Designing a minibinder against a Francisella effector binding domain

The target is an integron-associated effector binding protein domain-containing protein from Francisella, and the sequence used here may be just one domain of it. The binding site spans helices, strands and neighbouring loops. The binder is a helical miniprotein of 72 residues.

Target sequence: MKVVGIASKVSNDREDLLEEAWELFFNSEVLEYLNGQNISQDIISVYYEYEGDYTAPYTLLIGYEVPEPFEVPTGLNSVQIELNHQTYRVEGELPDAIIDKWQQIWADNSKKRAYKADFDRYNPIEDYAEVNVEYLK

Starting binder: MSELAKELYRRLVKAFIEEYGITDPRARNSVHMVLYMLMRELAKGDPESIRKVSRRLSKMSDLVKEYLEKRQ

Backbone model:
């Protein structure tokens, strides 16, 4: 899967970096650059290039899935993701249903996270989301 | 996206994250993604889109208030 958008380095102890990532995405108008390219309207966040576990920096890309091959416009970033994830389908009233799903995932200590690449897919037309988590085999 | 929708997005994200006490970055990003979706739909400006977003924002406001009461 190839995702095109705006990538920023973030860390879990730096809330200002997450806010800055969204401001950059907002101001970039990524969808306008991708308009007319027969792309899904689902918004995607990709969490990758982990420098360690959750306490270390990683890259956050906010964007959209594109067909392959795809020529990435100047000023946008891309990431290639292997689809080896456990997918959690979330349906119901958002954002509450997502928060409840994350609490369930955090409470499940039976699996260990891989810290390679994770992604979330949200559908702007439907009241559902997919949370995708890569676990160690 | 209109400046009004961007400003409402910023206010709702801040209010929701702060009032719910959300500290996990992925949960915080999920709130951003949902609210961005709603504000993107609002920015279309047609009556049907506005009604869809208004209905969802009303529910979100009630849910935030209820959550805060339970934290006390």

Every structure and outcome here is computed, and none has been checked by experiment. Each variant is made from the best design so far, called the reference, and compared with it. All swaps are in the binder.

1. Problem: Binder Y9, in helix 1, rests against target F26. Would the Y9L variant bind better or worse than the reference? Solution: Worse, by prediction. L9 finds no lasting partner, and binder M1 and K6 also leave target F26. Leucine may be too short to reach the target from here. The starting design remains the reference.

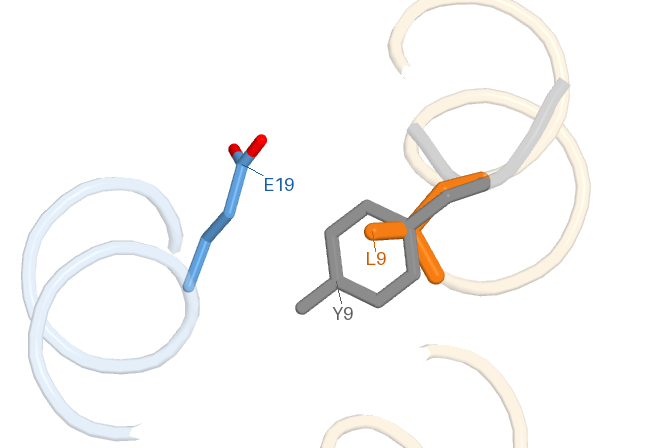
Y9L near target E19, with the old binder laid onto the new pose; in the close-ups the old side chain is gray, the new one orange and target residues blue. These views use one predicted model apiece and draw its polar contacts as dashes; the text counts only contacts that most of the models share.

2. Problem: Binder R26, in helix 2, lies against target Y47 and W102, pairs with D118 and D120, hydrogen bonds to the N132 backbone and sits near the positive R113. Does R26K help or hurt? Solution: It helps predicted binding. K26 gives up the salt bridges but keeps the aromatic and backbone contacts, and no longer crowds target R113. Less repulsion may explain the gain, though the binder also shifts, bringing helix 1 toward target E19 and E23. This variant becomes the reference.

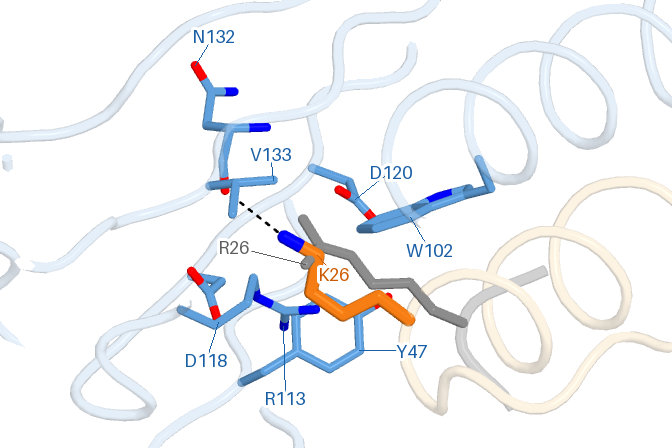
R26K among target Y47, W102, R113, D118, D120 and N132.

3. Problem: Binder D24, in the loop before helix 2, now touches target W102 and forms a salt bridge with R113. True or false: D24N strengthens binding. Solution: False; predicted binding gets much weaker. N24 touches target W106 instead, and the binder moves. The neutral amide cannot balance target R113, which probably matters with the positive binder K26 nearby.

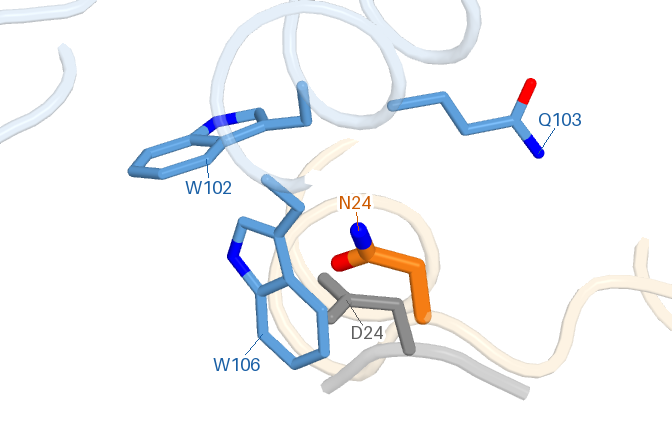
D24N beside target W102, Q103 and W106, with the old binder overlaid on the new pose.

4. Problem: Binder Y20, in helix 1, lies on target I99, and its backbone hydrogen bonds to Q103. What happens to affinity when Y20R is introduced? Solution: Predicted affinity falls sharply. R20 forms a salt bridge with target D96 but leaves I99, and the pose changes. An exposed charge pair seems a poor substitute for a ring covering a hydrophobic side chain.

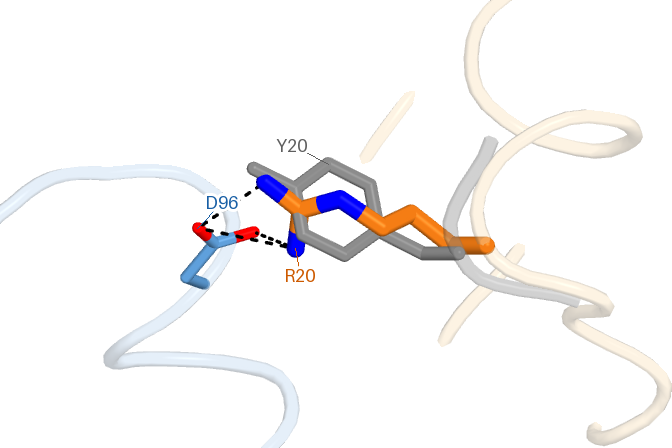
Y20R near target D96, with the old binder overlaid on the new pose.

5. Problem: Binder D24 meets target W102 and R113, binder K26 meets target Y47, W102, D118 and N132, and binder H32 in helix 2 touches target L18 and hydrogen bonds to E15. Are D24N, K26E and H32M together worth making? Solution: Probably not; binding is predicted to fall steeply. N24 touches target W106, and E26 pairs with R113 but leaves Y47. M32 lies on target L18 and W22, without the bond to E15. This variant alone cannot show which swap is responsible.

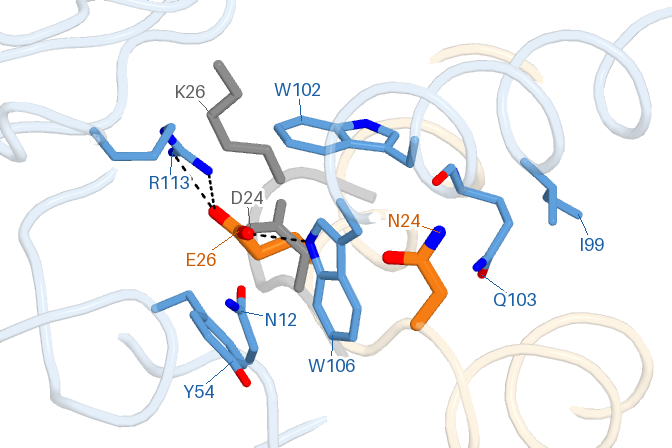
K26E and D24N with target W102, Q103, W106 and R113.

6. Problem: In helix 1, binder K6 pairs with target E23, and binder F16 rests on target P95 and I99. Binder L38, in helix 2, only grazes target P95. Is binding preserved, improved or reduced following K6Y, F16M and L38G? Solution: Greatly reduced, in the model. Y6 lies against target E23 and F26, M16 keeps only P95, and G38 has no stable contact. The binder also shifts. The lost charge pair, the lost ring and a flexible glycine within a helix could each contribute.

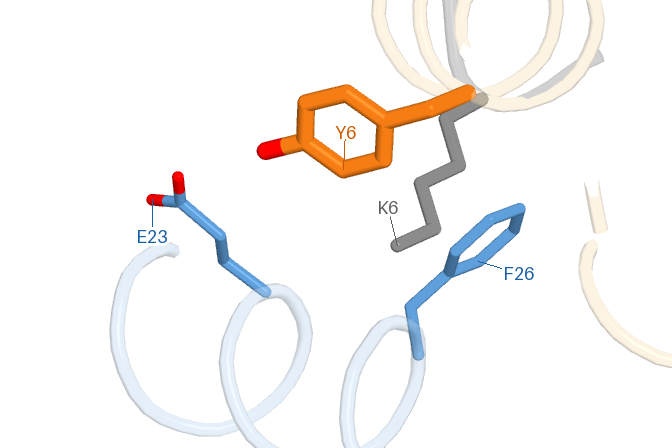
K6Y beside target E23 and F26, with the old binder overlaid on the new pose.

7. Problem: Binder L38 makes only that glancing contact with target P95. Would the L38V variant bind better or worse than the reference? Solution: Far worse, by prediction. V38 has no steady partner, while binder F16 loses target I99 and binder D24 loses target W102 and R113. The local contact does not explain so large a drop. Leucine may support the binder's own fold, and it suits a helix better than valine or glycine does.

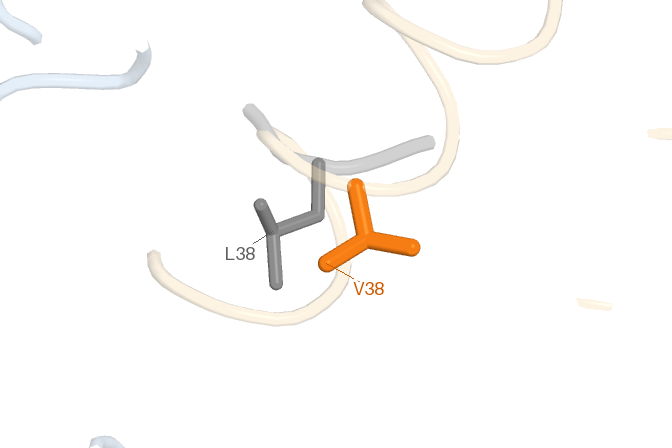
L38V, with the old binder overlaid on the new pose and no target residue close enough to draw.

8. Problem: Binder Y9 touches target E19, binder D24 meets target W102 and R113, and binder K26 meets target Y47, W102, D118 and N132. Does combining Y9R, D24N and K26E help or hurt? Solution: It helps predicted binding. R9 forms salt bridges with target E19 and E23, and N24 lies against W102 and W106. E26 takes over the pairing with target R113, hydrogen bonds to Y50 and stays against Y47 and W102. Better charge matching is a plausible reason, although no swap is isolated. All three are carried into the new reference.

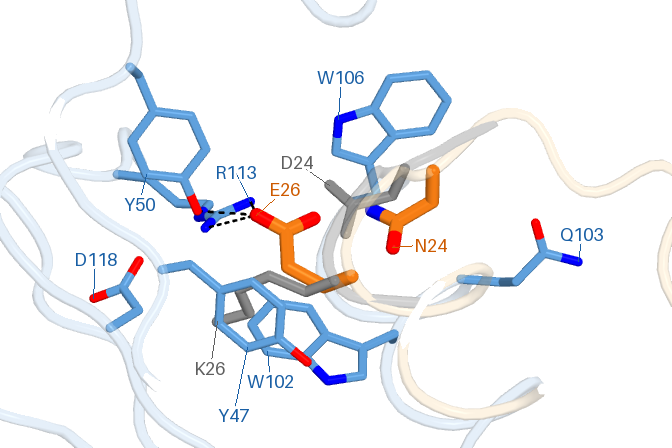
K26E and D24N with target Y47, Y50, W102, W106 and R113.

9. Problem: Binder P25, at the start of helix 2, sits against target Y58. True or false: P25S strengthens binding. Solution: False; modelled binding is far weaker. S25 hydrogen bonds to target N12 and Y58, but binder T23 loses target Y54 and binder K6 loses its salt bridge. Proline's rigidity may hold this turn in shape, a role that extra hydrogen bonds would not replace.

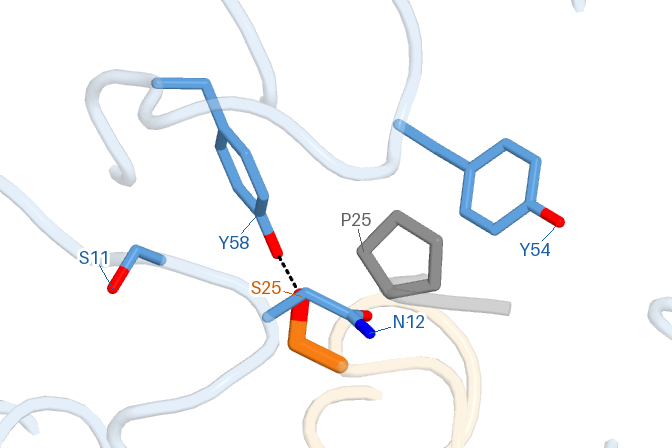
P25S with target S11, N12, Y54 and Y58.

10. Problem: Binder Y36, in helix 2, lies on target W22, E23 and F26. In helix 3, binder R56 pairs with target D127 and bonds to the L94 backbone, while binder L57 has no regular partner. What happens to affinity with Y36F, R56N and L57F? Solution: Predicted affinity falls. F36 trades target F26 for E19, N56 hydrogen bonds to D127, and F57 reaches E93 and P95. Binder R55 also loses target E93. Disturbed charge pairing along helix 3 may contribute, but the swaps cannot be separated.

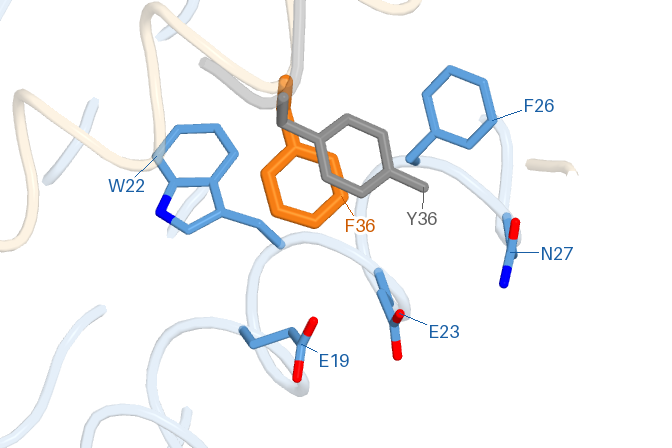
Y36F with target E19, W22, E23 and F26.

11. Problem: Binder S30 touches target I98 and hydrogen bonds to D120, and binder M37 lies on target F26 and Y122. Binder K59, in the loop after helix 3, pairs with target D96. Are S30A, M37V and K59R worth making? Solution: Probably not; binding is predicted to fall. A30 keeps only target I98, V37 exchanges F26 for P124, and R59 adds links to E93 and L94. Binder R55 loses target E93, so R59 may merely displace an existing partner, while valine may fill less space than methionine.

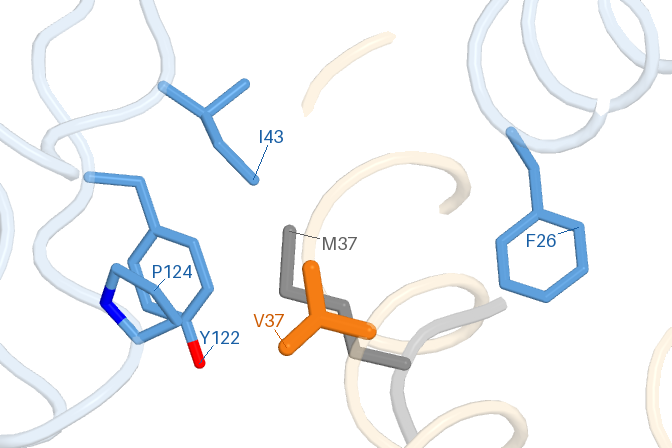
M37V with target F26, I43, Y122 and P124.

12. Problem: Binder H32 hydrogen bonds to target E15 and touches L18 and E19. Is binding preserved, improved or reduced following H32M alone? Solution: Greatly reduced, by prediction. M32 keeps target L18 and E19 and adds W22, but cannot make the bond to E15. Histidine seems better suited to this border between hydrophobic and acidic residues. The result also makes H32M a likely contributor to the drop in variant 5.

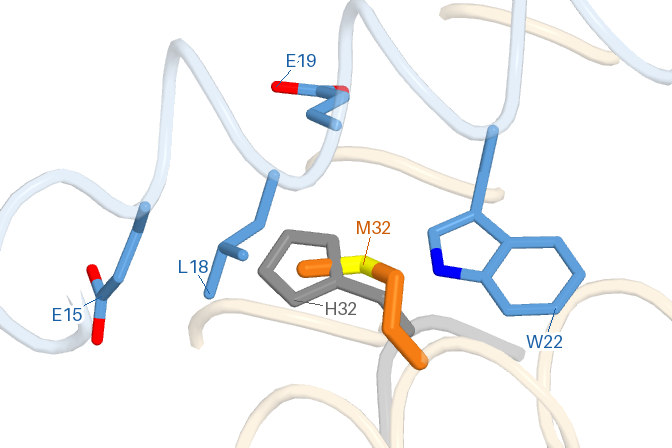
H32M with target E15, L18, E19 and W22.

13. Problem: Binder Y20 meets target D96 and I99, binder N24 touches target W102 and W106, and binder E26 engages target Y47, Y50, W102 and R113. Would a variant with Y20R, N24M and E26K bind better or worse than the reference? Solution: Far worse, in the model. R20 pairs with target D96 and D100 but abandons I99, M24 adds Q103, and K26 puts a positive charge beside R113. Repulsion probably compounds the cost Y20R shows alone in variant 4.

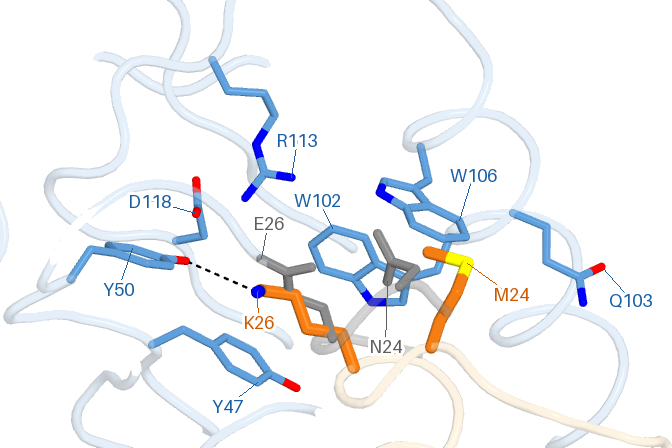
E26K and N24M with target Y47, Y50, W102, Q103, W106 and R113.

14. Problem: Binder I22, in the loop after helix 1, touches target I99. Binder H32 meets target E15, L18 and E19, and binder R56 holds target L94 and D127. Does combining I22Y, H32R and R56L help or hurt? Solution: It hurts predicted binding badly. Y22 has no lasting contact, R32 pairs with target E15 and touches L18 and W22, and L56 reaches only P95. The binder shifts, and helix 1 loses salt bridges. These losses apparently outweigh the new charge pair, with no single swap clearly responsible.

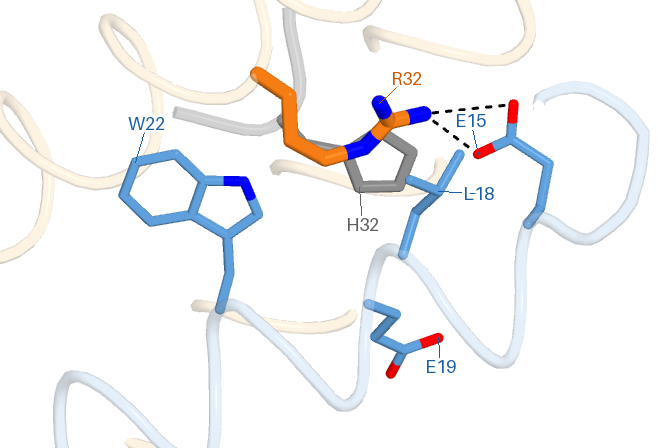
H32R with target E15, L18, E19 and W22.

15. Problem: Binder I22 touches target I99, and binder N24 touches target W102 and W106. Binder R28, in helix 2, pairs with target E15 and bonds to the N12 backbone. True or false: I22M, N24I and R28Q together strengthen binding. Solution: False; predicted binding gets much weaker. M22 keeps target I99, but I24 leaves the tryptophans, Q28 only brushes E15, and the pose changes. Either of the last two losses could loosen the start of helix 2.

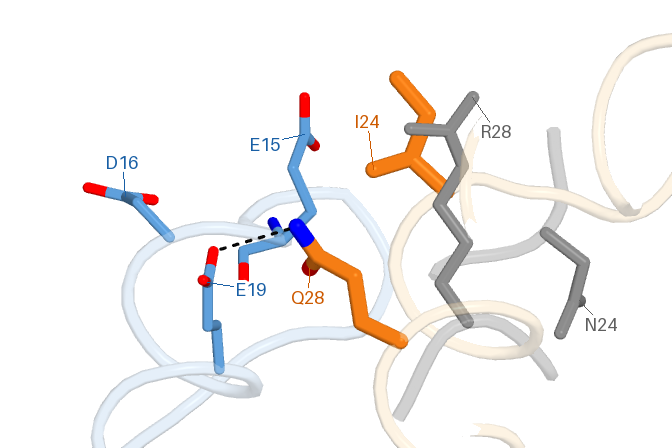
R28Q and N24I near target E15, D16 and E19, with the old binder overlaid on the new pose.

16. Problem: Binder S30, in helix 2, touches target I98 and hydrogen bonds to D120. What happens to affinity when S30A is introduced alone? Solution: Predicted affinity holds about steady, and the reference is kept. A30 stays on target I98 without the hydrogen bond, so small size may matter more than the hydroxyl. This points to M37V, K59R or the combination as the trouble in variant 11.

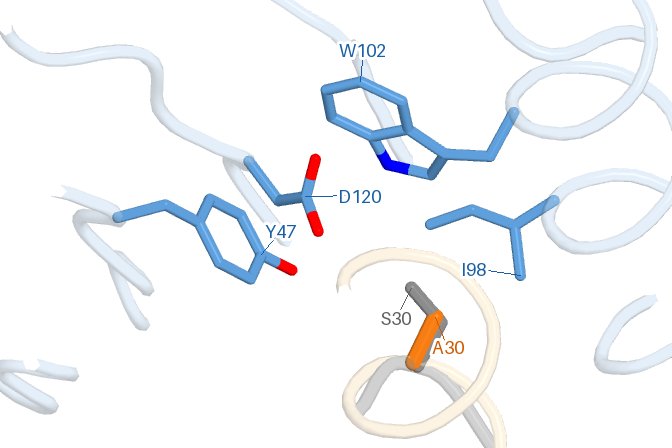
S30A with target Y47, I98, W102 and D120.

17. Problem: Binder Y20 lies on target D96 and I99 and hydrogen bonds to D96. Is Y20T worth making? Solution: Probably not; a large loss of binding is predicted. T20 makes no dependable contact. Threonine has a hydroxyl but seems to lack the reach and flat surface of tyrosine, and like arginine it gives up target I99.

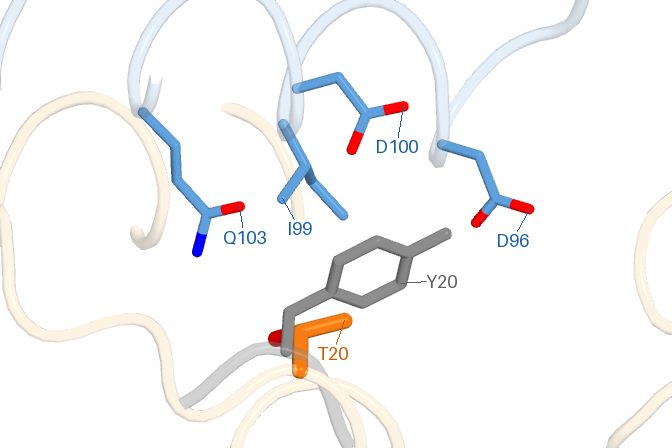
Y20T with target D96, I99, D100 and Q103.

18. Problem: Binder S30 meets target I98 and D120, binder M33 in helix 2 lies on target W22 and Y122, and binder K59 pairs with target D96. Is binding preserved, improved or reduced following S30Y, M33W and K59H? Solution: Greatly reduced, by prediction. W33 adds target I43, but Y30 and H59 find no stable partners, and the binder shifts. Large rings may crowd the centre of the interface, though the lost salt bridge could also matter.

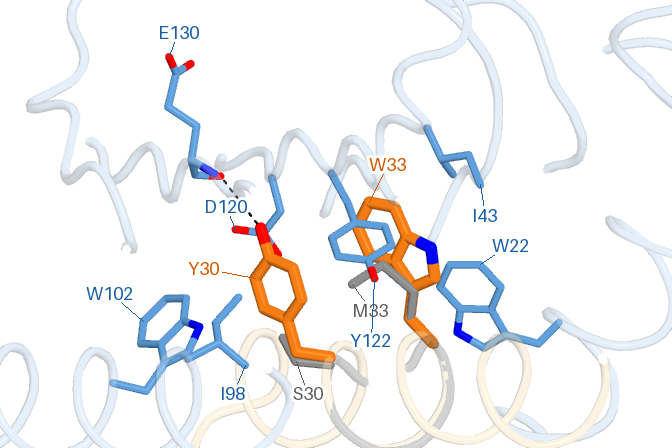
M33W and S30Y with target W22, I43, I98, D120 and Y122.

The best design is variant 8, which differs from the start by Y9R, D24N and R26E, the last reached by way of lysine. It is predicted to bind far better than the starting binder, and its interface is modelled with confidence.

Final binder: MSELAKELRRRLVKAFIEEYGITNPEARNSVHMVLYMLMRELAKGDPESIRKVSRRLSKMSDLVKEYLEKRQ

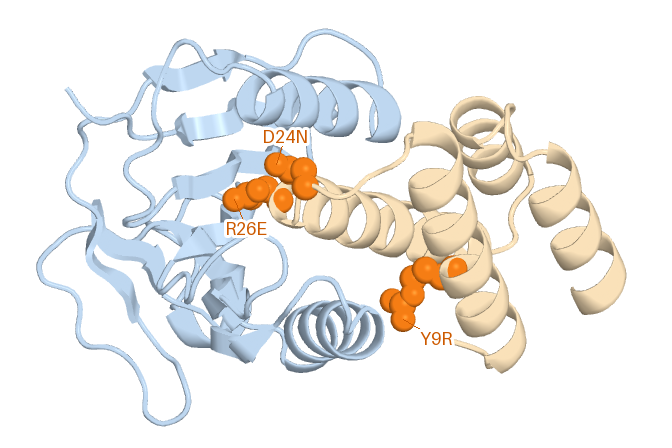
The final complex, with the target pale blue, the binder pale orange and the side chains that differ from the start as orange spheres.

The predictions favor a binder whose helix 2 carries the centre of the interface. Binder M33, V34, Y36 and M37 supply hydrophobic surface for target W22, F26, L94, P95 and Y122, while binder N29 hydrogen bonds to target W22, S45 and Y47. Most of these positions are not tested singly. Serine or alanine serves at binder position 30, and histidine suits position 32, beside target E15 and L18. Binder Y20 provides a ring for target I99 and a hydrogen bond to D96.

Around that centre, the predictions favor matched charges. Target R113 appears to want an acidic partner, supplied by binder D24 or, in the best design, by E26 alongside N24. Target E19 and E23 are met by binder K6, R9 and R10, and target E15 by binder R28. Binder R55, R56 and K59 meet target E93, D127 and D96.

The models argue against an unbalanced positive charge near target R113, leucine at binder position 9, arginine or threonine at 20 and methionine at 32, and they suggest caution with large rings at 30 and 33. They also favor keeping binder P25 and L38, which touch little of the target but may hold the binder in shape.